# Recognition of a Strand and Its Flanking Helix in a DUF835 Domain

A helix-borne phenylalanine was the most distinctive residue of the site studied here, on a DUF835 domain-containing protein from a Candidatus Bathyarchaeota archaeon. Near it lay a largely hydrophobic β-strand, with acidic residues at either end. The binder was a 93-residue miniprotein. Every structure and every effect on binding described here was computed, not measured.

Target sequence: MSGATLLYGSRRRLIEAIKNLTPKLIITSDFNLAEASIQNDDLIHIYEDPLMLGWSLTIPQSISYIVIDLQGFTSLSRDLAVNTARRIVSIAKGLCIAGKTKLIILSPARARMDGFTAPALPVHSIDDEVINLEANSSATIHNPLKLKN

Starting binder sequence: SNYSPSDVTFIVEKEKGKITYRFNFSPGVKDPKEALLRLFERNLNAGAENASEEKKEKAEELIEEFKKLLEREDLSNEEAARHFAELYRRFRQ

A model of the two together, with the target as the first chain:
Amino acid sequence: MSGATLLYGSRRRLIEAIKNLTPKLIITSDFNLAEASIQNDDLIHIYEDPLMLGWSLTIPQSISYIVIDLQGFTSLSRDLAVNTARRIVSIAKGLCIAGKTKLIILSPARARMDGFTAPALPVHSIDDEVINLEANSSATIHNPLKLKN
Amino acid sequence: SNYSPSDVTFIVEKEKGKITYRFNFSPGVKDPKEALLRLFERNLNAGAENASEEKKEKAEELIEEFKKLLEREDLSNEEAARHFAELYRRFRQ
């Protein structure tokens, strides 16, 4: 199994990137994202408190994609948000290996001082793919997420 | 040291274009109705951000309606969660 895929960008671009993935488990605090992206056979886990999330995470056997939306972590201080999100991603990676599922992480974008954009929560490892959905390149926009299953 | 209260879990399913909600509340959840209210407020305020004045007023009205519903002593957590979903759909219309 390859590493996770981290996508960053606006809510609209994140929804467009994942909505056709199925069967998927979506873990999010955002009801609009959930309803806009849900397909038949999908499951959605809506969290309120990201600090409690990792204690209840389970993966049904029929799921091909796990999508974790980090938007709800931005209510925490940056260090706590990053540390908490890294813990959750680590747990999810273990579950994805066991279940032969793909892990997709959704992050908001942030502007850097050098003018480039970056994930607001940089939780990816060196083995992970990172895709900027805010890029104005047509090549990047054409295929924001290339998942083969 | 290994206390692990379960989260409030909302399971959303779609069947033939109809979205249904099923909510699980673990015994360790301290105040599920307060969690529902915080989640409701967060989502309605986000949806009203940069929206018309009519949409902002609707968000405020629905938040107040949900708060009043949650004050009922006879309202179960499952009933509260179903009202959440109904009020949220009204907001989106």
């Amino acid at each position: 199994m390859s590493g996770a895929t981290l996508l960053y960008g606006s809510r609209r671009r994140l929804i467009e990137a994942i909505k056709n993935l199925t069967p998927k488990l979506i873990i999010t605090s955002d009801f609009n994202l959930a309803e806009a992206s849900i397909q038949n056979d999908d499951l959605i886990h809506i969290y309120e408190d990201p600090l409690m999330l990792g204690w209840s995470l389970t993966i049904p056997q029929s799921i091909s994609y796990i999508v974790i939306d980090l938007q709800g972590f931005t209510s925490l201080s940056r260090d706590l948000a990053v540390n908490t999100a890294r813990r959750i991603v680590s747990i999810a990676k273990g579950l994805c290996i066991a279940g032969k599922t793909k892990l997709i992480i959704l992050s908001p974008a942030r502007a850097r001082m050098d003018g480039f954009t970056a994930p607001a929560l940089p939780v990816h490892s060196i083995d992970d793919e990172v895709i900027n959905l805010e890029a104005n390149s047509s090549a990047t926009i054409h295929n924001p997420l290339k998942l083969k299953n | 040291s290994n206390y692990s209260p379960s989260d409030v879990t909302f399971i959303v399913e779609k069947e033939k274009g109809k979205i249904t909600y099923r909510f699980n509340f673990s015994p360790g959840v301290k105040d599920p109705k307060e969690a529902l209210l915080r989640l409701f407020e967060r989502n309605l305020n986000a949806g009203a951000e940069n929206a018309s004045e009519e949409k902002k007023e609707k968000a405020e009205e629905l938040i107040e309606e949900f708060k009043k519903l949650l004050e009922r002593e006879d309202l179960s957590n499952e009933e509260a969660a179903r009202h959440f979903a109904e009020l949220y759909r009204r907001f989106r219309q």

In the starting model, the binder's first strand lay along target residues Leu43 to Ile46. Its first helix reached the target's Glu48 and Phe31, while its second strand and third helix met Phe31 and Glu35. Each mutant was made from the current lead, initially this starting design, and compared with it. Substitutions always refer to the binder.

## The first strand and the loop before it

For the binder in complex with the target, Phe10→Tyr with Val12→Ala was predicted to be an affinity-reducing change. Both positions lay on the first strand, where Phe10 had rested against the target's Ile46 and Val12 against its Ile38 and Ile44. The mutant could not be placed reliably on the target, so its contacts were unknown. A hydroxyl added near one isoleucine, or carbon withdrawn from the others, might have spoiled the hydrophobic fit, but the two effects could not be separated. The starting design was retained.

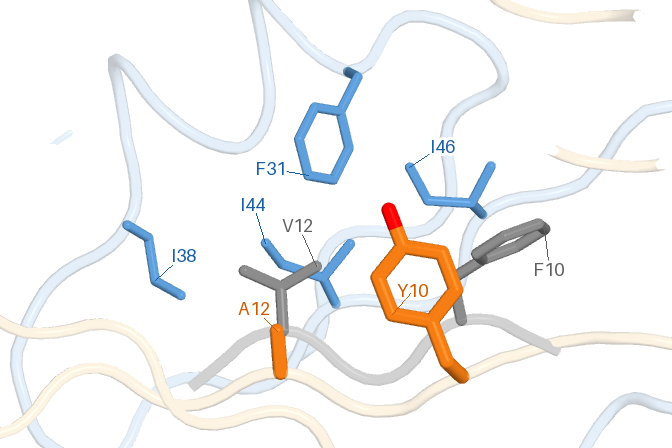
Phe10→Tyr and Val12→Ala near target Phe31, Ile38, Ile44 and Ile46, with old side chains in gray, new ones in orange and target residues in blue. Each close-up shows one of several predicted models, with close polar atoms joined by dashes; the text counts only contacts that most of the models share.

Predicted binding under Phe10→Tyr with Leu39→Ile was impaired. Leu39, in the binder's first helix, had touched the target's Ile46 and Glu48, so both substitutions bordered Ile46. Again no dependable complex emerged. Tyrosine was common to both mutants, which made it a suspect, although isoleucine branches closer to the backbone than leucine and could also have disturbed the fit. Neither substitution was kept.

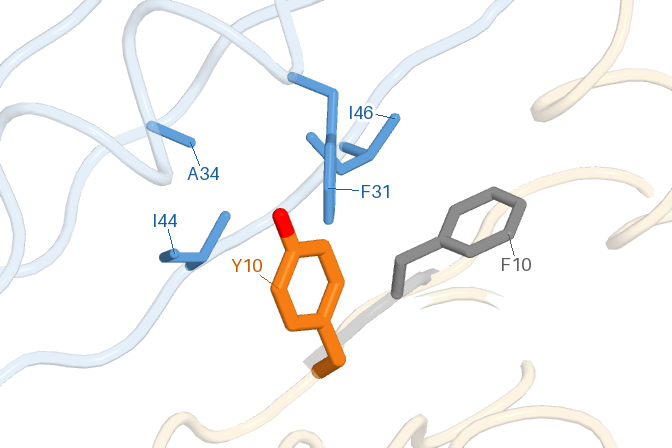
Phe10→Tyr beside target Phe31, Ala34, Ile44 and Ile46.

With Asp7→His and Glu13→Leu together, affinity was expected to increase. Asp7, in the loop before the first strand, had only grazed the target's Tyr47, Glu48, Asp49 and Met52, whereas His7 settled against Met52. On the strand, Glu13 had brushed the target's Ile38, and Leu13 made similarly faint contact with Ile38 and Leu43. Removing two carboxylates plausibly eased the approach to an acidic surface, though neither substitution could be credited alone. This mutant became the current lead.

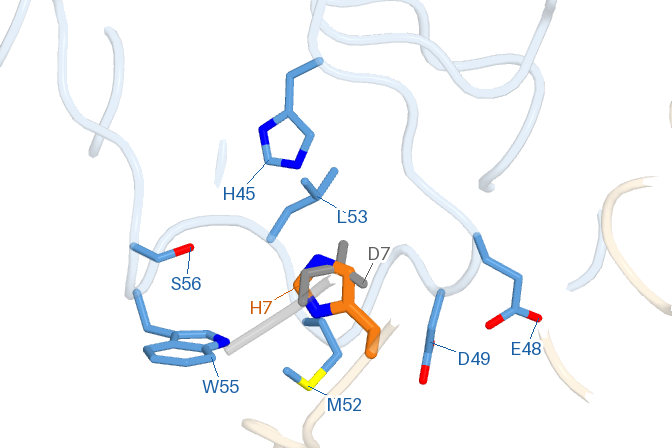
Asp7→His among target residues including Glu48, Asp49 and Met52.

## Around the target's Phe31 and the glutamates

Modelling of Phe10→His with Arg38→Lys suggested much poorer binding. In the current lead, Phe10 lay against the target's Phe31 and Ile46 and shared a backbone hydrogen bond with Ile46. The binder's Arg38, in the first helix, formed a salt bridge with the target's Glu48. The mutant had no trustworthy binding arrangement. Histidine would have brought polar nitrogens into a hydrophobic patch, while lysine kept the charge but gave up arginine's broad hydrogen-bonding group. Either might have been responsible, and both were discarded.

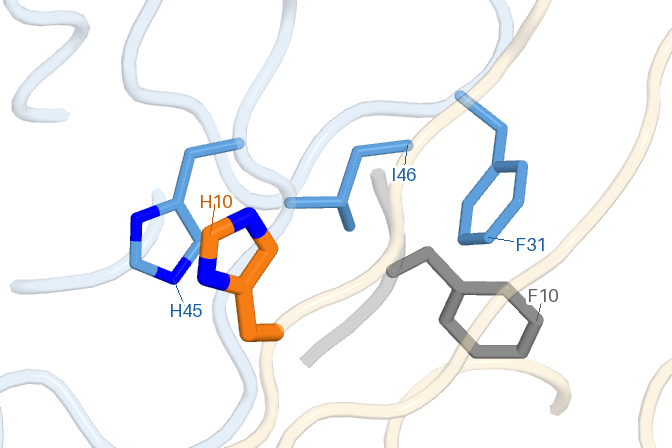
Phe10→His near target Phe31, His45 and Ile46, with the mutant laid onto the earlier design's pose.

The double substitution Phe84→Met and Arg92→Tyr severely compromised predicted affinity. Both sat in the third helix, where Phe84 had contacted the target's Phe31 and Arg92 had formed a salt bridge with its Glu35. The mutant's position on the target was uncertain. It had surrendered both an aromatic contact and a complementary charge, and either loss could have mattered. The current lead was unchanged.

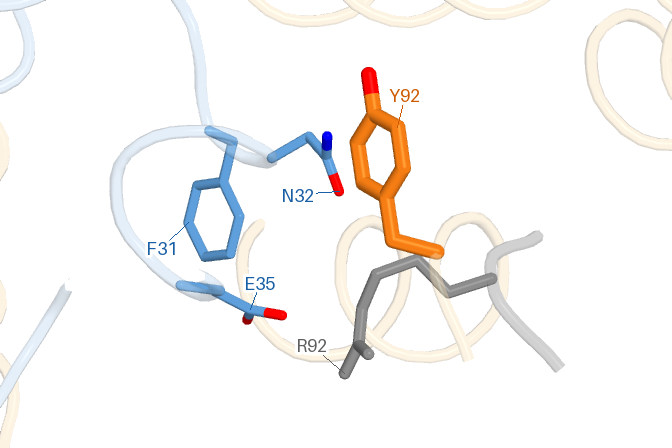
Arg92→Tyr beside target Phe31, Asn32 and Glu35.

The calculations estimated that Phe10→Leu boosted binding. Like phenylalanine, leucine contacted the target's Phe31 and Ile46 and kept the backbone hydrogen bond to Ile46. Further along the strand, binder Ile11, Leu13 and Lys14 gained contacts with target His45, Leu43 and Asn40, respectively. Meanwhile, binder Val12 lost its contact with Ile46, and Ile19 drew away from Glu35 and Ile38. A smaller side chain that was still wholly nonpolar may have let the strand seat better, a reading consistent with the earlier tyrosine and histidine mutants. Leu10 was carried into the current lead.

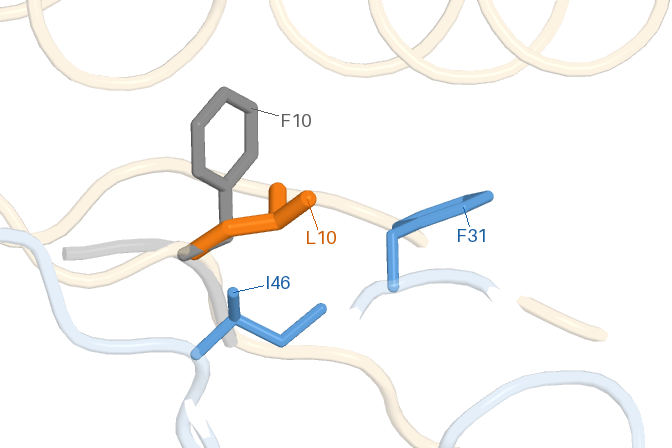
Phe10→Leu beside target Phe31 and Ile46.

## Along the paired strands

In the modelled complex, Val12→Tyr was a strongly affinity-reducing change. Val12 had nestled against the target's Ile38 and Ile44 while its backbone hydrogen-bonded to Ile44. With tyrosine, no convincing complex was found. A large ring probably could not be accommodated so close to the paired backbones without prising them apart. Valine stayed.

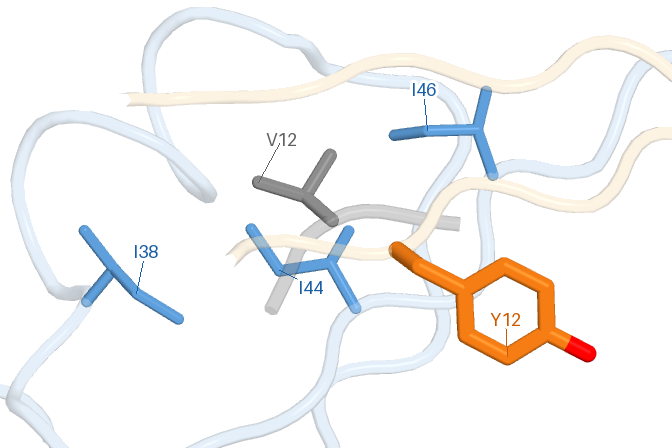
Val12→Tyr beside target Ile38, Ile44 and Ile46.

Computed binding under Pro5→Asp with Leu13→Tyr was greatly impaired. Pro5, in the opening loop, had only skimmed the target's Asp49, and Leu13 had lain against its Leu43. The mutant gave no reliable structure with the target. Aspartate might have been repelled by Asp49, or tyrosine might have been too bulky beside Leu43; the pairing left the cause open. Both were dropped.

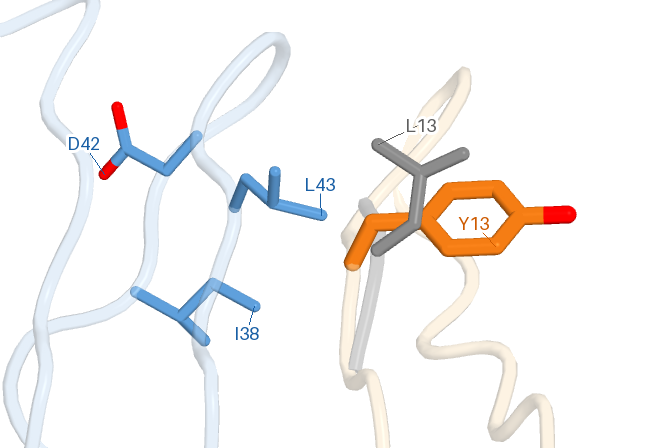
Leu13→Tyr near target Ile38, Asp42 and Leu43.

With Pro5→Gly, affinity was predicted to stay about where it was. Proline's marginal contact with the target's Asp49 gave way to no persistent contact at all. The proline ring therefore seemed to contribute little, which suggested that simply losing it did not explain the preceding result. The current lead kept Pro5.

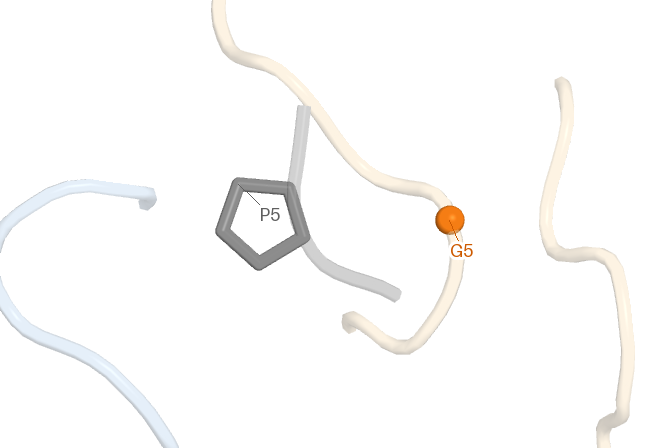
Pro5→Gly, with the old binder laid onto the new pose and no target residue close enough to be drawn.

Modelling of Val12→Trp with Ile19→Leu pointed to far poorer binding. Val12 had occupied the space by the target's Ile38 and Ile44, whereas Ile19, on the second strand, had scarcely reached Ile38. The mutant could not be docked with any assurance. Given the result with tyrosine, crowding by tryptophan was the likelier cause, although Leu19 was not tested alone. Neither substitution was adopted.

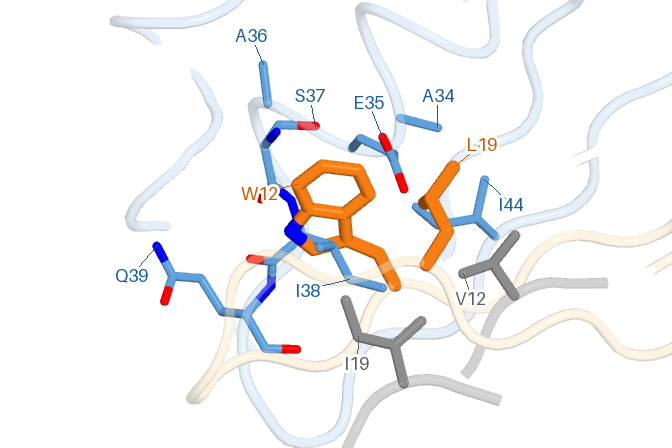
Val12→Trp and Ile19→Leu near target Glu35, Ile38, Gln39 and Ile44, with the mutant laid onto the earlier design's pose.

## The binder's helices

The Phe84→Ile substitution sharply compromised predicted affinity. Isoleucine still touched the target's Phe31 from the third helix, but contacts shifted elsewhere. Binder Leu39 and Asn43 picked up contacts with Phe31, and Leu39 also with Ile46. Along the first strand, however, Thr9 lost Ile46, Leu10 lost Phe31, and Lys14 lost its backbone hydrogen bond to the target's Asp42. The aromatic ring may thus have helped hold the whole binder in a position that suited strand pairing, which would also fit the earlier methionine mutant. Phe84 was retained.

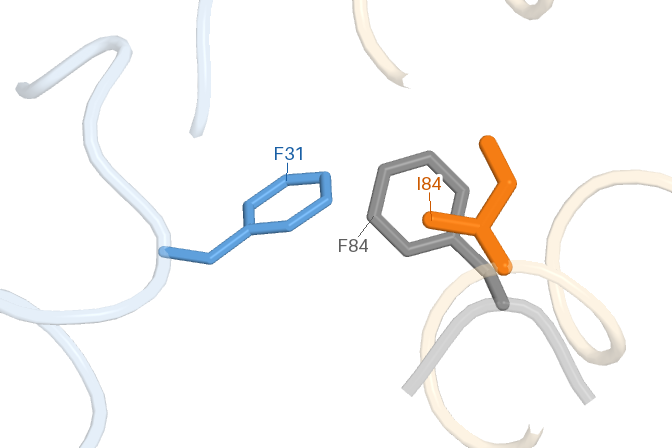
Phe84→Ile beside target Phe31.

The calculations estimated that Leu39→Phe strengthened binding. In the current lead, this first-helix leucine had contacted only the target's Glu48, while phenylalanine spanned Ile46, Tyr47 and Glu48. Glu48 also gained a contact with binder His7, a hydrogen bond from the Val8 backbone and a salt bridge with Arg42. In exchange, Arg42 gave up a hydrogen bond to the Glu48 backbone, Thr9 left Ile46, and Val12 left Ile38. The broad ring apparently filled space at the end of the target strand that leucine had left open. This mutant became the current lead.

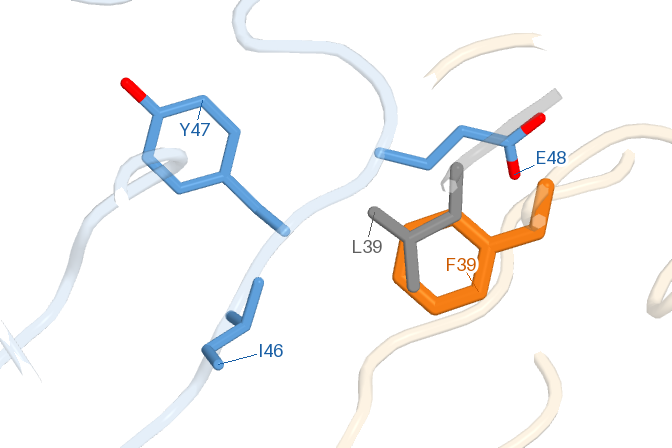
Leu39→Phe beside target Ile46, Tyr47 and Glu48.

## Loop and strand side chains

For the modelled complex, His7→Asp with Leu10→Phe, which restored two starting residues, was a strongly affinity-reducing change. His7 had been hydrogen-bonding to the backbone of the target's Glu48 and Asp49 and resting against both residues and Met52. Leu10 had contacted Phe31 and Ile46. The mutant yielded no credible complex. Aspartate returned a negative charge to an acidic loop, and Phe10 may have been crowded now that Phe39 also bordered Ile46, but their shares were unresolved. His7 and Leu10 stayed.

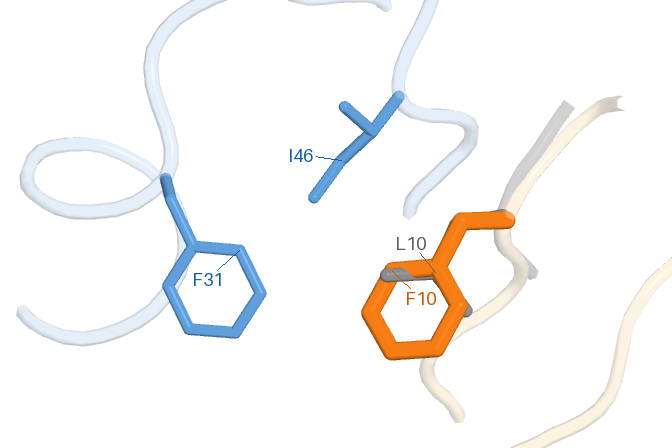
Leu10→Phe beside target Phe31 and Ile46.

Predicted binding under Val12→Ala alone was impaired. Alanine preserved the backbone hydrogen bond to the target's Ile44 but lost valine's packing against that residue. New contacts, from binder Ile19 to target Ile38 and from Tyr21 to Glu35, evidently did not compensate. Alanine thus appeared too small for a space in which aromatic rings had appeared too large, and valine was kept.

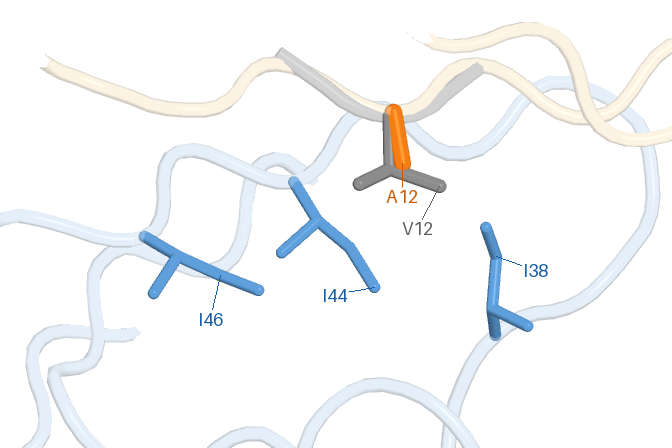
Val12→Ala beside target Ile38, Ile44 and Ile46.

With Leu13→Lys, affinity was expected to remain much the same. Lysine lay against the target's Leu43 as leucine had, presumably through the hydrocarbon part of its side chain, although binder Val12 lost its packing against Ile44. Position 13 seemed able to tolerate a positive charge. The current lead kept leucine.

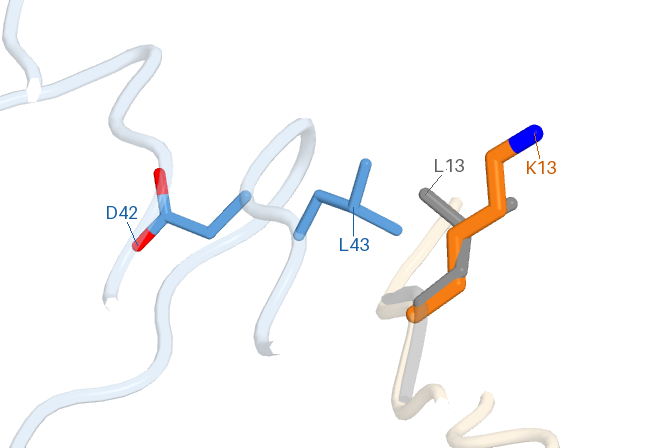
Leu13→Lys beside target Asp42 and Leu43.

## The interface as a whole

The best design carried Asp7→His, Phe10→Leu, Glu13→Leu and Leu39→Phe. It was predicted to bind far better than the starting design, with a confidently modelled interface.

Final binder sequence: SNYSPSHVTLIVLKEKGKITYRFNFSPGVKDPKEALLRFFERNLNAGAENASEEKKEKAEELIEEFKKLLEREDLSNEEAARHFAELYRRFRQ

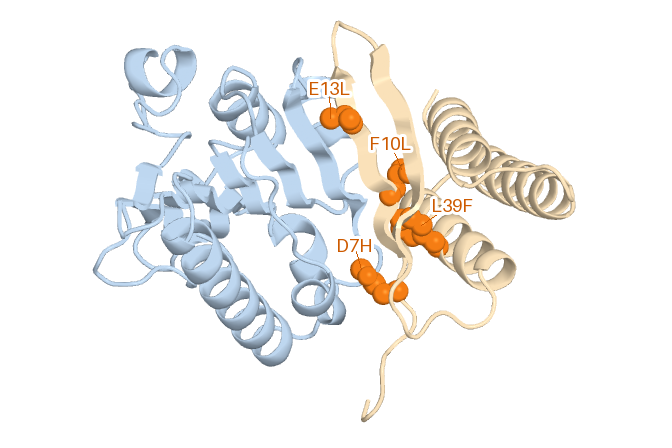
The whole final complex, with the target in pale blue, the binder in pale orange and side chains that differ from the start as orange spheres.

The predictions favored a binder strand paired with the target's own, through backbone hydrogen bonds from Val8 to Glu48, Leu10 to Ile46, Val12 to Ile44, and Lys14 to Asp41 and Asp42. They preferred moderately sized aliphatic side chains on that strand: leucine at 10, against the target's Phe31 and Ile46, and valine at 12, against Ile44. Phenylalanine suited the helical positions 39 and 84, although in the final model it was binder Ala85 and Tyr88 that joined Leu10 against Phe31. At the acidic margins, binder His7 engaged the Glu48–Asp49 loop, Arg38 and Arg42 paired with Glu48, and Arg89 paired with Glu35.

Position 5 tolerated glycine, and position 13 lysine. The predictions argued against enlarging or trimming Val12 and against replacing Phe84 with isoleucine. More tentatively, since the evidence came from double mutants, they disfavored polar rings at position 10 and carboxylates in the loop facing the target's Glu48 and Asp49.